Scientist: The target is a tail assembly chaperone, with this sequence: MTTTAKTTRSAKAKAGRFYEILKEVGAEPYTLTPEIQIPRMGIDARNRWRDASYLSLQESVLQAQALASGAKHERKDFSETIERCLLGGQYDAVRELFADNAAAWDVFLNEIREFNKVDGTDLEVDEGKGDAPETSESSG

The starting binder is a nanobody: QLQLVESGGGLVQAGGSMRLSCAASRNIYGLYVGWHRQAPGKQRELVAKILVDITLYADSVKGRFTISRDNTKNTVYLQMNSLKVEDTAVYYCAAGWKEDTYAYWGQGTQVTVSS

The predicted pose of the binder on its target:
């Protein structure tokens, strides 16, 4: 029977809508070096990434406002938390690999964001529907 | 994957006004966005930047230029008033995750201010 060899050769022939979705978005890890493979963020990692990114944005806004008014703000740094979400278990190895080149590190982080389809922000934004008056009439 | 496309450049007389647009292909609400310009023979320089609604301007354009955003269109604008010949340059829109570190750049739009 030749089907067993063909089935093995086409290991991506798993059936069903779930596997079709995986083919559309890609399931393969990001290969940084032959030894370093970075998987896509799972659901929990992406949720933590979104939360840390929002907190980081809040700190950046607070710092900019403080500088504009002459006030002081000790900025909390969420960059390690965000980076660990993006890189998972490979964080320490990747961080060490780029240790001496901050510009390369920044280029790589932007690539890994694109790989996870978070190269724009996944943060809450006013939608066009938000221009309607808020319905504080919940008193009804 | 994030793409930035500038529009609105062209020829304008000194003292005139012009508005540049930077349309992003994805939500850029939490990114640092900056307008930069490069005149012939000069280094590229930051003109204005915005994070959320916090803005900063180069001294040479303060009071004449206004950066703003429309988050429903993923678009950032540069309103340029009281234009001077020295404002002549290619203007670039740029975005990034760190202040003054821009990973994504548009192709640029020429602004020419004639006397």
């Amino acid at each position: 029977m030749t089907t067993t060899a063909k089935t093995t050769r086409s290991a991506k022939a798993k059936a069903g809508r779930f596997y079709e979705i995986l083919k559309e978005v890609g399931a393969e890890p990001y290969t940084l070096t032959p030894e370093i493979q970075i998987p896509r963020m799972g659901i929990d990692a992406r949720n933590r990434w979104r939360d840390a990114s929002y907190l980081s944005l809040q700190e950046s806004v607070l710092q900019a406002q403080a500088l504009a008014s002459g006030a002081k703000h000790e900025r909390k740094d969420f960059s390690e938390t965000i980076e660990r979400c993006l890189l998972g278990g490979q964080y320490d190895a990747v961080r060490e690999l780029f240790a001496d080149n901050a510009a390369a590190w920044d280029v790589f982080l932007n690539e890994i964001r694109e790989f996870n389809k978070v190269d724009g922000t996944d943060l809450e934004v006013d939608e066009g529907k938000g221009d309607a008056p808020e319905t504080s009439e919940s008193s009804g | 994957q994030l793409q930035l496309v500038e529009s609105g450049g062209g020829l304008v007389q000194a003292g005139g006004s012009m508005r540049l647009s930077c349309a992003a292909s994805r939500n850029i609400y939490g990114l640092y966005v900056g307008w930069h310009r490069q005149a012939p023979g000069k280094q590229r320089e930051l003109v204005a930047k915005i994070l959320v609604d916090i803005t900063l301007y180069a001294d040479s354009v303060k009071g004449r230029f206004t950066i703003s955003r429309d988050n429903t269109k993923n678009t950032v604008y540069l309103q340029m008033n009281s234009l001077k010949v020295e404002d002549t340059a290619v203007y670039y829109c740029a975005a990034g995750w760190k202040e003054d570190t821009y990973a994504y750049w548009g192709q640029g739009t020429q602004v020419t201010v004639s006397s």

Where does it sit?

Colleague: Against the target's helical stretches Leu57 to Ala68 and Asp106 to Glu114, and the partly looped segment Val118 to Val125. Numbering is sequential along each chain, not an antibody scheme. All structures and outcomes are computed from modelled interfaces, not measured.

Scientist: Binder Arg26 forms a salt bridge with target Asp119, and binder Trp97 rests on target Arg113 and Asp119 to Thr121. Would Arg26→Glu + Trp97→Arg make a poorer binder?

Colleague: Yes, a poorer one in prediction, with no reliable placement. Both new side chains may meet like charges. The start remains our reference.

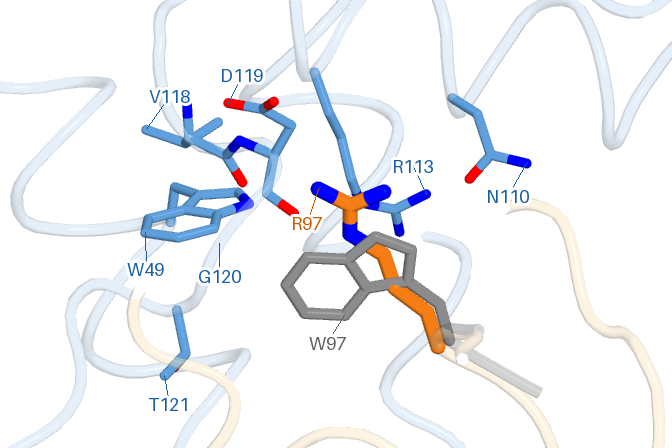
Trp97→Arg overlaid on the reference pose, old side chain gray and new orange, with target residues including Arg113 and Asp119 in blue. Each close-up shows one of several predicted models, with close polar atoms joined by dashes; the description keeps to bonds found in a majority of the models.

Scientist: Binder Tyr32 grazes target Ser60, while binder Thr101 has no steady partner. Does Arg26→Tyr + Tyr32→Asp + Thr101→Leu weaken or strengthen the grip?

Colleague: It weakens the predicted grip and leaves the pose uncertain. Losing the arginine's salt bridge may contribute.

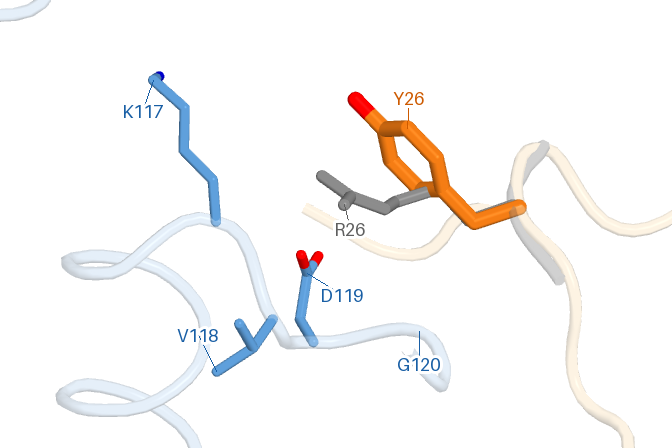
Arg26→Tyr overlaid on the reference pose, near target Lys117 and Asp119.

Scientist: Binder Tyr29 lies against target Leu57 and Val125. After Tyr29→Leu + Tyr32→Trp + Thr101→Ile, does the binder attach better?

Colleague: Yes, it is predicted to, and this becomes the reference. The tryptophan settles on target Ala64, whose small side chain plausibly leaves room for a broad ring. The leucine only brushes target Thr121 and Leu123, and the isoleucine target Asp106, but no edit is isolated.

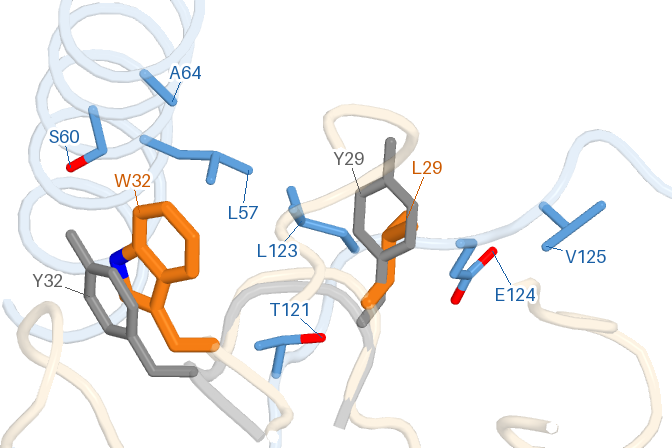
Tyr29→Leu + Tyr32→Trp, with target Ser60, Ala64, Thr121 and Leu123.

Scientist: Binder Asn27 hydrogen-bonds to the target backbone at Thr121 and Leu123; binder Leu29 and Leu31 skim that segment. Is Asn27→Tyr + Leu29→Gln + Leu31→Asn predicted to improve on the reference?

Colleague: No, a large step backward, without a dependable pose. A bulky tyrosine may be unable to reproduce asparagine's close hydrogen bonding.

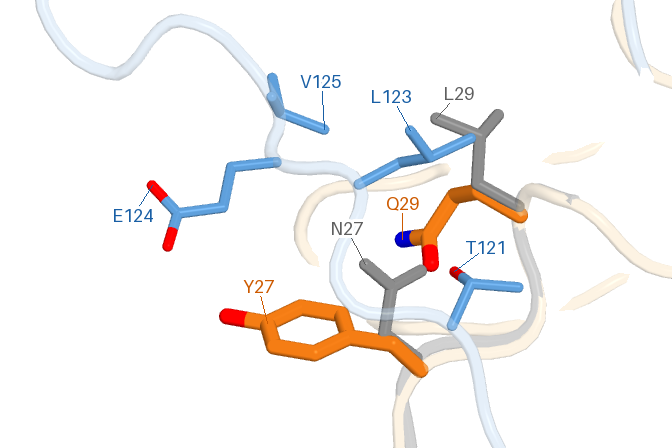
Asn27→Tyr + Leu29→Gln overlaid on the reference pose, near target Thr121 and Leu123.

Scientist: Binder Val52 touches target Leu57, and binder Ala103 just reaches target Asn110. Is Val52→Tyr + Trp97→His + Ala103→Leu an upgrade?

Colleague: No, a predicted downgrade. In a shifted pose, the tyrosine adds target Val61, Ala132 and Pro133, and the leucine meets target Asp106, Val107 and Asn110. The histidine keeps target Arg113 and Asp119 but loses Gly120 and Thr121, and binder Trp32 leaves target Ala64. Those losses may outweigh the gains.

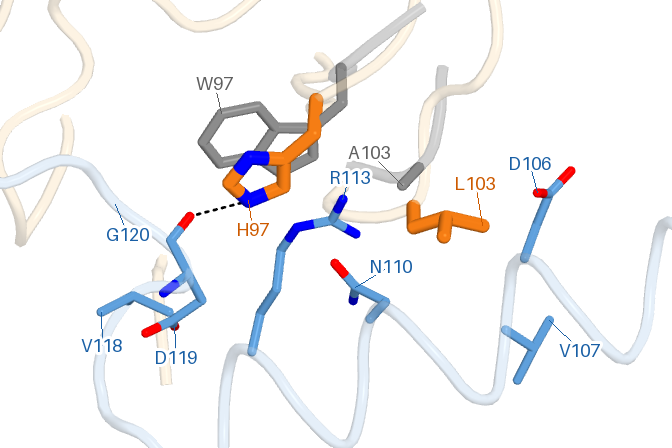
Trp97→His + Ala103→Leu, with target Asp106, Asn110, Arg113 and Asp119.

Scientist: Binder Leu29 makes only light contact, Thr55 nothing steady, and Glu99 grazes target Leu67. Suppose Leu29→Tyr + Thr55→Pro + Glu99→Leu were present. Would binding be poorer?

Colleague: No, it is predicted to be better, and all three carry forward. The restored tyrosine covers target Leu57, Leu123 and Glu124, the leucine meets target Gln63 and Leu67, and the proline finds no lasting partner. Covering more hydrophobic surface is a likely reason.

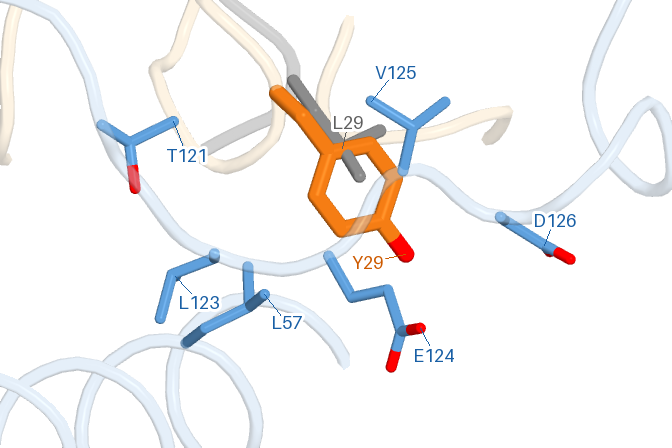
Leu29→Tyr, with target Leu57, Leu123 and Glu124.

Scientist: Binder Trp32 now sits on target Ala64, Trp97 on target Arg113 and Asp119, and Leu99 on target Gln63 and Leu67. Does Trp32→Tyr + Trp97→Phe + Leu99→Gly weaken or strengthen the grip?

Colleague: It greatly weakens the computed grip, and no clear pose emerges. All three side chains shrink, probably sacrificing packing at several places.

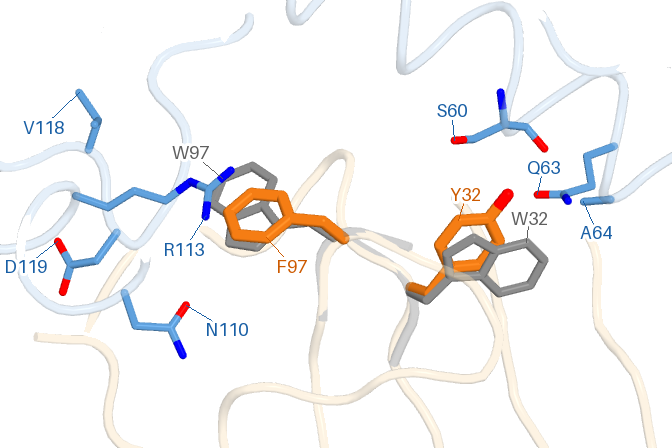
Trp32→Tyr + Trp97→Phe overlaid on the reference pose, near target Ala64, Arg113 and Asp119.

Scientist: Binder Arg26 only brushes target Val118 and Asp119 in this reference. Does the binder attach better after Arg26→Asn + Trp32→His + Trp97→Gln, which replaces the same tryptophans?

Colleague: No, far less well in prediction, with its placement unresolved. Smaller polar groups presumably cannot replace the two broad rings.

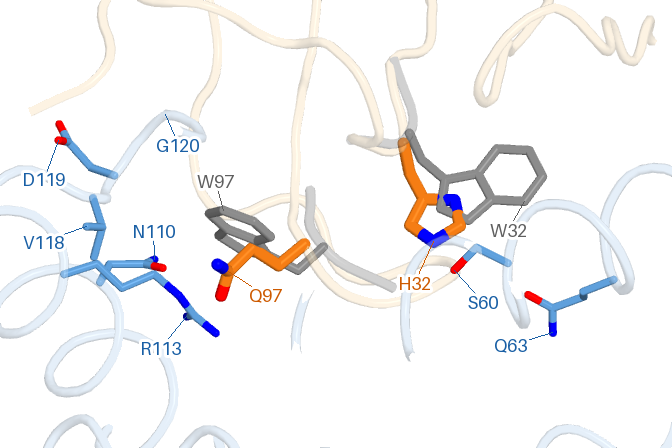
Trp32→His + Trp97→Gln overlaid on the reference pose, near target Ser60, Arg113 and Asp119.

Scientist: Binder Lys98 scarcely reaches target Ser79, while binder Trp32 still covers target Ala64. Is the Trp32→Asn + Lys98→Thr mutant a predicted improvement?

Colleague: No, a big step backward, with no trustworthy pose. Lost ring packing is a plausible cause, though the lysine's charge could matter too.

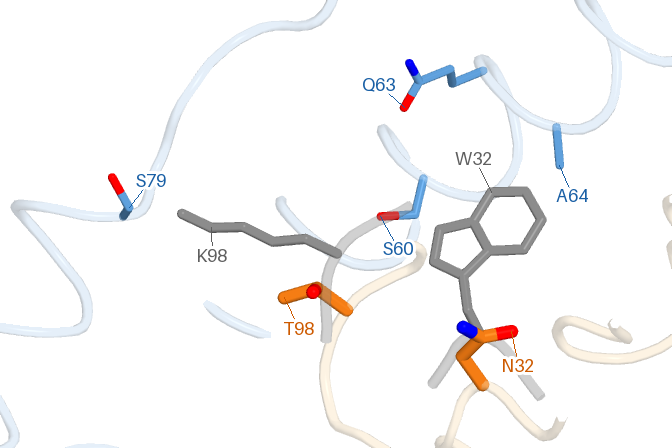
Trp32→Asn + Lys98→Thr, with target Ser60, Ala64 and Ser79.

Scientist: Binder Leu56 rests on target Leu67 and Ala68, and binder Tyr29 and Leu99 also cover target leucines. Is Tyr29→Leu + Leu56→Glu + Leu99→Gly an upgrade?

Colleague: No, a steep predicted downgrade, and the pose is uncertain. Glutamate probably suits that nonpolar patch poorly, while the other edits remove packing surface.

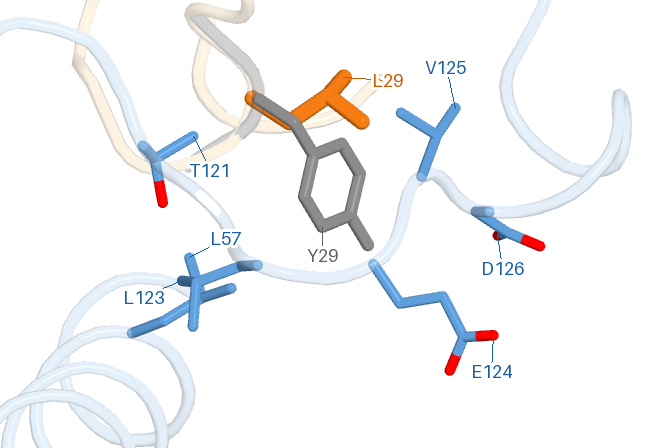
Tyr29→Leu overlaid on the reference pose, near target Leu57, Leu123 and Glu124.

Scientist: Binder Leu51 contacts target Ser60, Val61 and Ala64. Would Leu51→Tyr + Leu56→Ile + Trp97→Thr make a poorer binder?

Colleague: Yes, a far poorer one, as modelled. The pose shifts, with the tyrosine on target Ser60 and Val61 and the isoleucine on target Ala64, Leu67 and Ala68. The threonine holds nothing steadily, so uncovering target Arg113 and Asp119 may be the main cost.

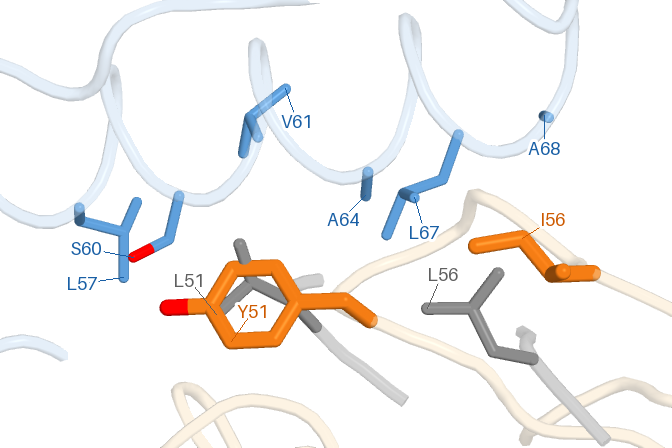
Leu51→Tyr + Leu56→Ile, with target Ser60, Val61, Leu67 and Ala68.

Scientist: Binder Gly30 grazes target Leu57, and binder Ile54 lies on target Val61, Ala64 and Gln65. After Gly30→Ala + Ile54→Val, does the binder attach better?

Colleague: Yes, predicted attachment improves, making this the reference. Alanine's methyl meets target Leu57 and Leu123, perhaps filling a small hydrophobic gap. The new valine keeps target Ala64 and Gln65. Elsewhere, binder Val52 picks up target Val61, and binder Tyr104 gains a hydrogen bond to target Asn110. Either edit could be responsible.

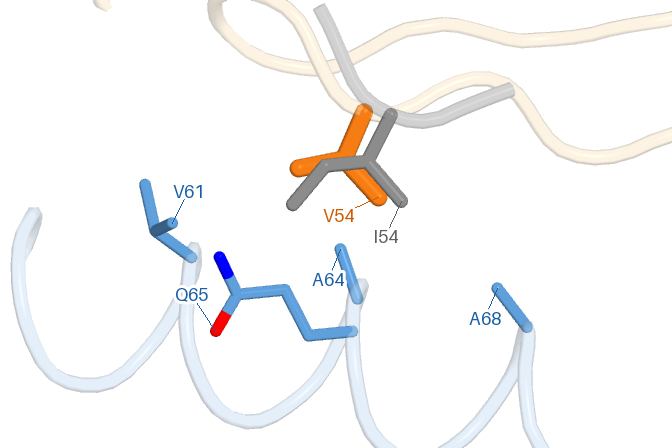
Ile54→Val, with target Val61, Ala64 and Gln65.

Scientist: Binder Leu31 has no steady contact, Leu56 covers target Leu67 and Ala68, and Trp97 now also reaches target Leu123. Is Leu31→Asn + Leu56→Tyr + Trp97→Phe predicted to be an improvement?

Colleague: No, a large step backward, in a different pose. The asparagine hydrogen-bonds to the backbone of target Asp126, the tyrosine retains only target Leu67, and the phenylalanine moves to target Arg75, Val125 and Glu127. That suggests these side chains no longer support the reference arrangement.

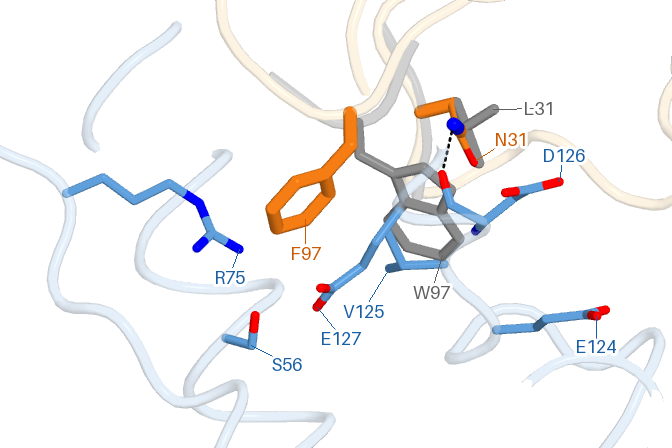
Leu31→Asn + Trp97→Phe, with the old binder overlaid on the new pose, near target Arg75, Val125 and Asp126.

Scientist: Binder Leu51 and Val52 share target Leu57 and Val61, while binder Tyr104 hydrogen-bonds to target Asn110 and Glu114. Is Leu51→Val + Val52→Leu + Tyr104→Trp an upgrade?

Colleague: No, a major predicted downgrade. The new leucine preserves its position's contacts, but the valine reaches only target Ser60. The tryptophan leans on target Asn110 without either hydrogen bond. Shorter reach and the missing hydroxyl may both hurt.

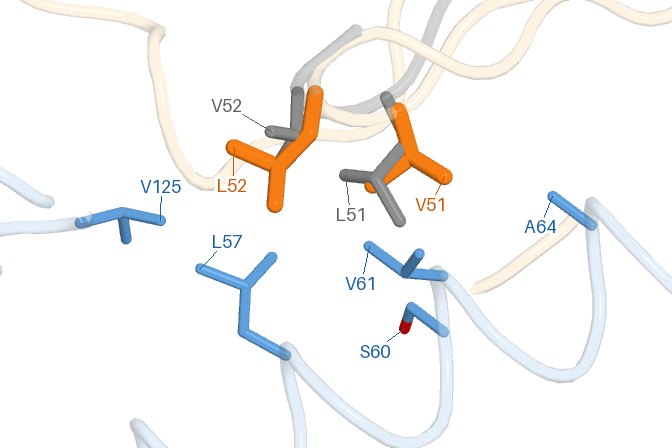
Leu51→Val + Val52→Leu, with target Leu57, Ser60 and Val61.

Scientist: Binder Asn27 now hydrogen-bonds to target Gly120 and Glu124, and binder Leu51 spans target Leu57, Ser60 and Val61. Suppose Asn27→Tyr + Leu51→Tyr were present. Would binding be poorer?

Colleague: Yes, far poorer in prediction, with no reliable pose. Either ring could crowd a close-fitting position.

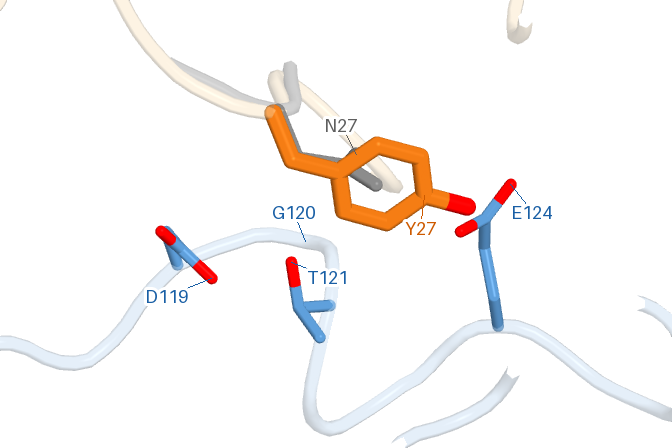
Asn27→Tyr overlaid on the reference pose, near target Gly120, Thr121 and Glu124.

Scientist: Binder Tyr29 covers target Leu57, Gly120, Leu123 and Glu124. Binder Leu99 now only skims target Gln63 and Leu67, and binder Asp100 has no steady partner. Does Tyr29→Phe + Leu99→Glu + Asp100→Asn weaken or strengthen the grip?

Colleague: Neither, the predicted grip is essentially unchanged, and the reference stays. The contacts persist, suggesting that the tyrosine's ring matters more than its hydroxyl.

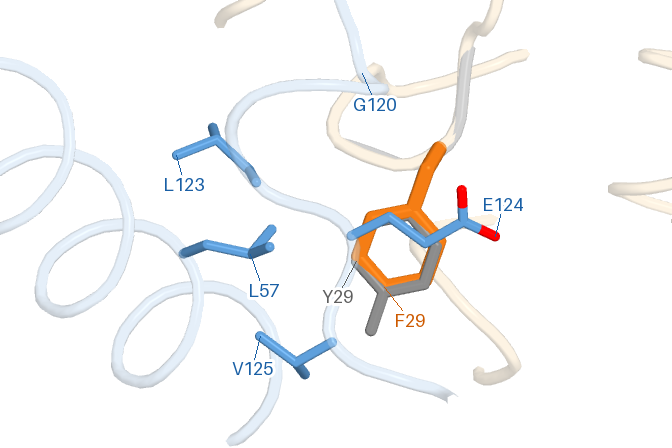
Tyr29→Phe, with target Leu57, Gly120, Leu123 and Glu124.

Scientist: Trp97→Tyr + Leu99→Ala + Tyr104→Gln changes the ring on target Arg113, Asp119 and Leu123, that lightly engaged leucine, and the partner of target Asn110 and Glu114. Is it an upgrade?

Colleague: No, a severe predicted downgrade. The new tyrosine keeps only target Arg113, and the other two make no lasting contact. The smaller side chains probably cannot span the same surface.

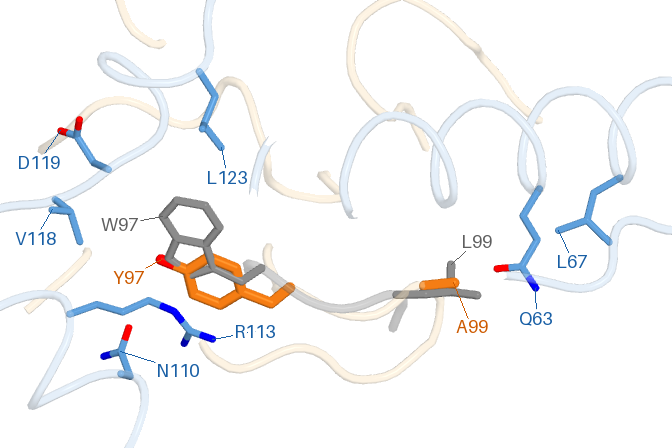
Trp97→Tyr + Leu99→Ala, with target Leu67, Arg113, Asp119 and Leu123.

Scientist: Which design ranks best overall?

Colleague: The one carrying Gly30→Ala + Tyr32→Trp + Ile54→Val + Thr55→Pro + Glu99→Leu + Thr101→Ile. It is predicted to bind far better than the start, with a confidently modelled interface: QLQLVESGGGLVQAGGSMRLSCAASRNIYALWVGWHRQAPGKQRELVAKILVDVPLYADSVKGRFTISRDNTKNTVYLQMNSLKVEDTAVYYCAAGWKLDIYAYWGQGTQVTVSS

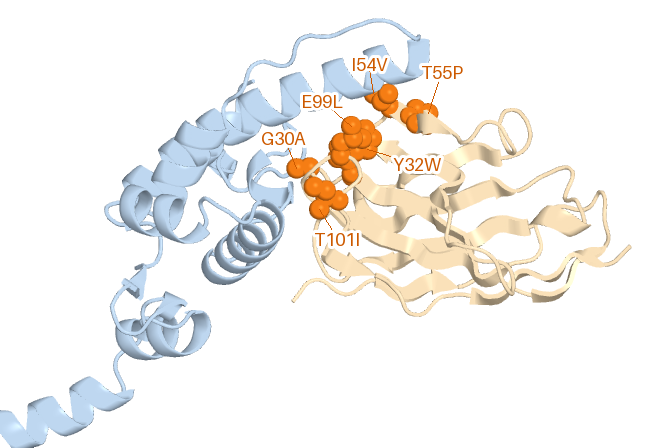
The final complex, target pale blue and binder pale orange, with side chains that differ from the start as orange spheres.

Scientist: What does this target want from a binder?

Colleague: The predictions favor well-fitted hydrophobic cover. In CDR1, that means an aromatic ring at 29 and alanine at 30 against target Leu57 and Leu123, and tryptophan at 32 over target Ala64. In CDR2, aliphatic Leu51, Val52, Val54 and Leu56 follow the target helix from Leu57 to Ala68. In CDR3, Trp97 spans target Arg113, Asp119 and Leu123, and every mutant replacing it fares worse.

Polar contacts complete the modelled interface: binder Arg26 with target Glu114 and Asp119, binder Asn27 with target Gly120 and Glu124, binder Lys98 with target Asp106, and binder Tyr104 with target Asn110 and Glu114.

The predictions argue against shrinking either tryptophan, putting tyrosine at binder positions 27 or 51, putting acids at 26, 32 or 56, or replacing Tyr104. Because the edits come in groups, each single-position preference remains an inference.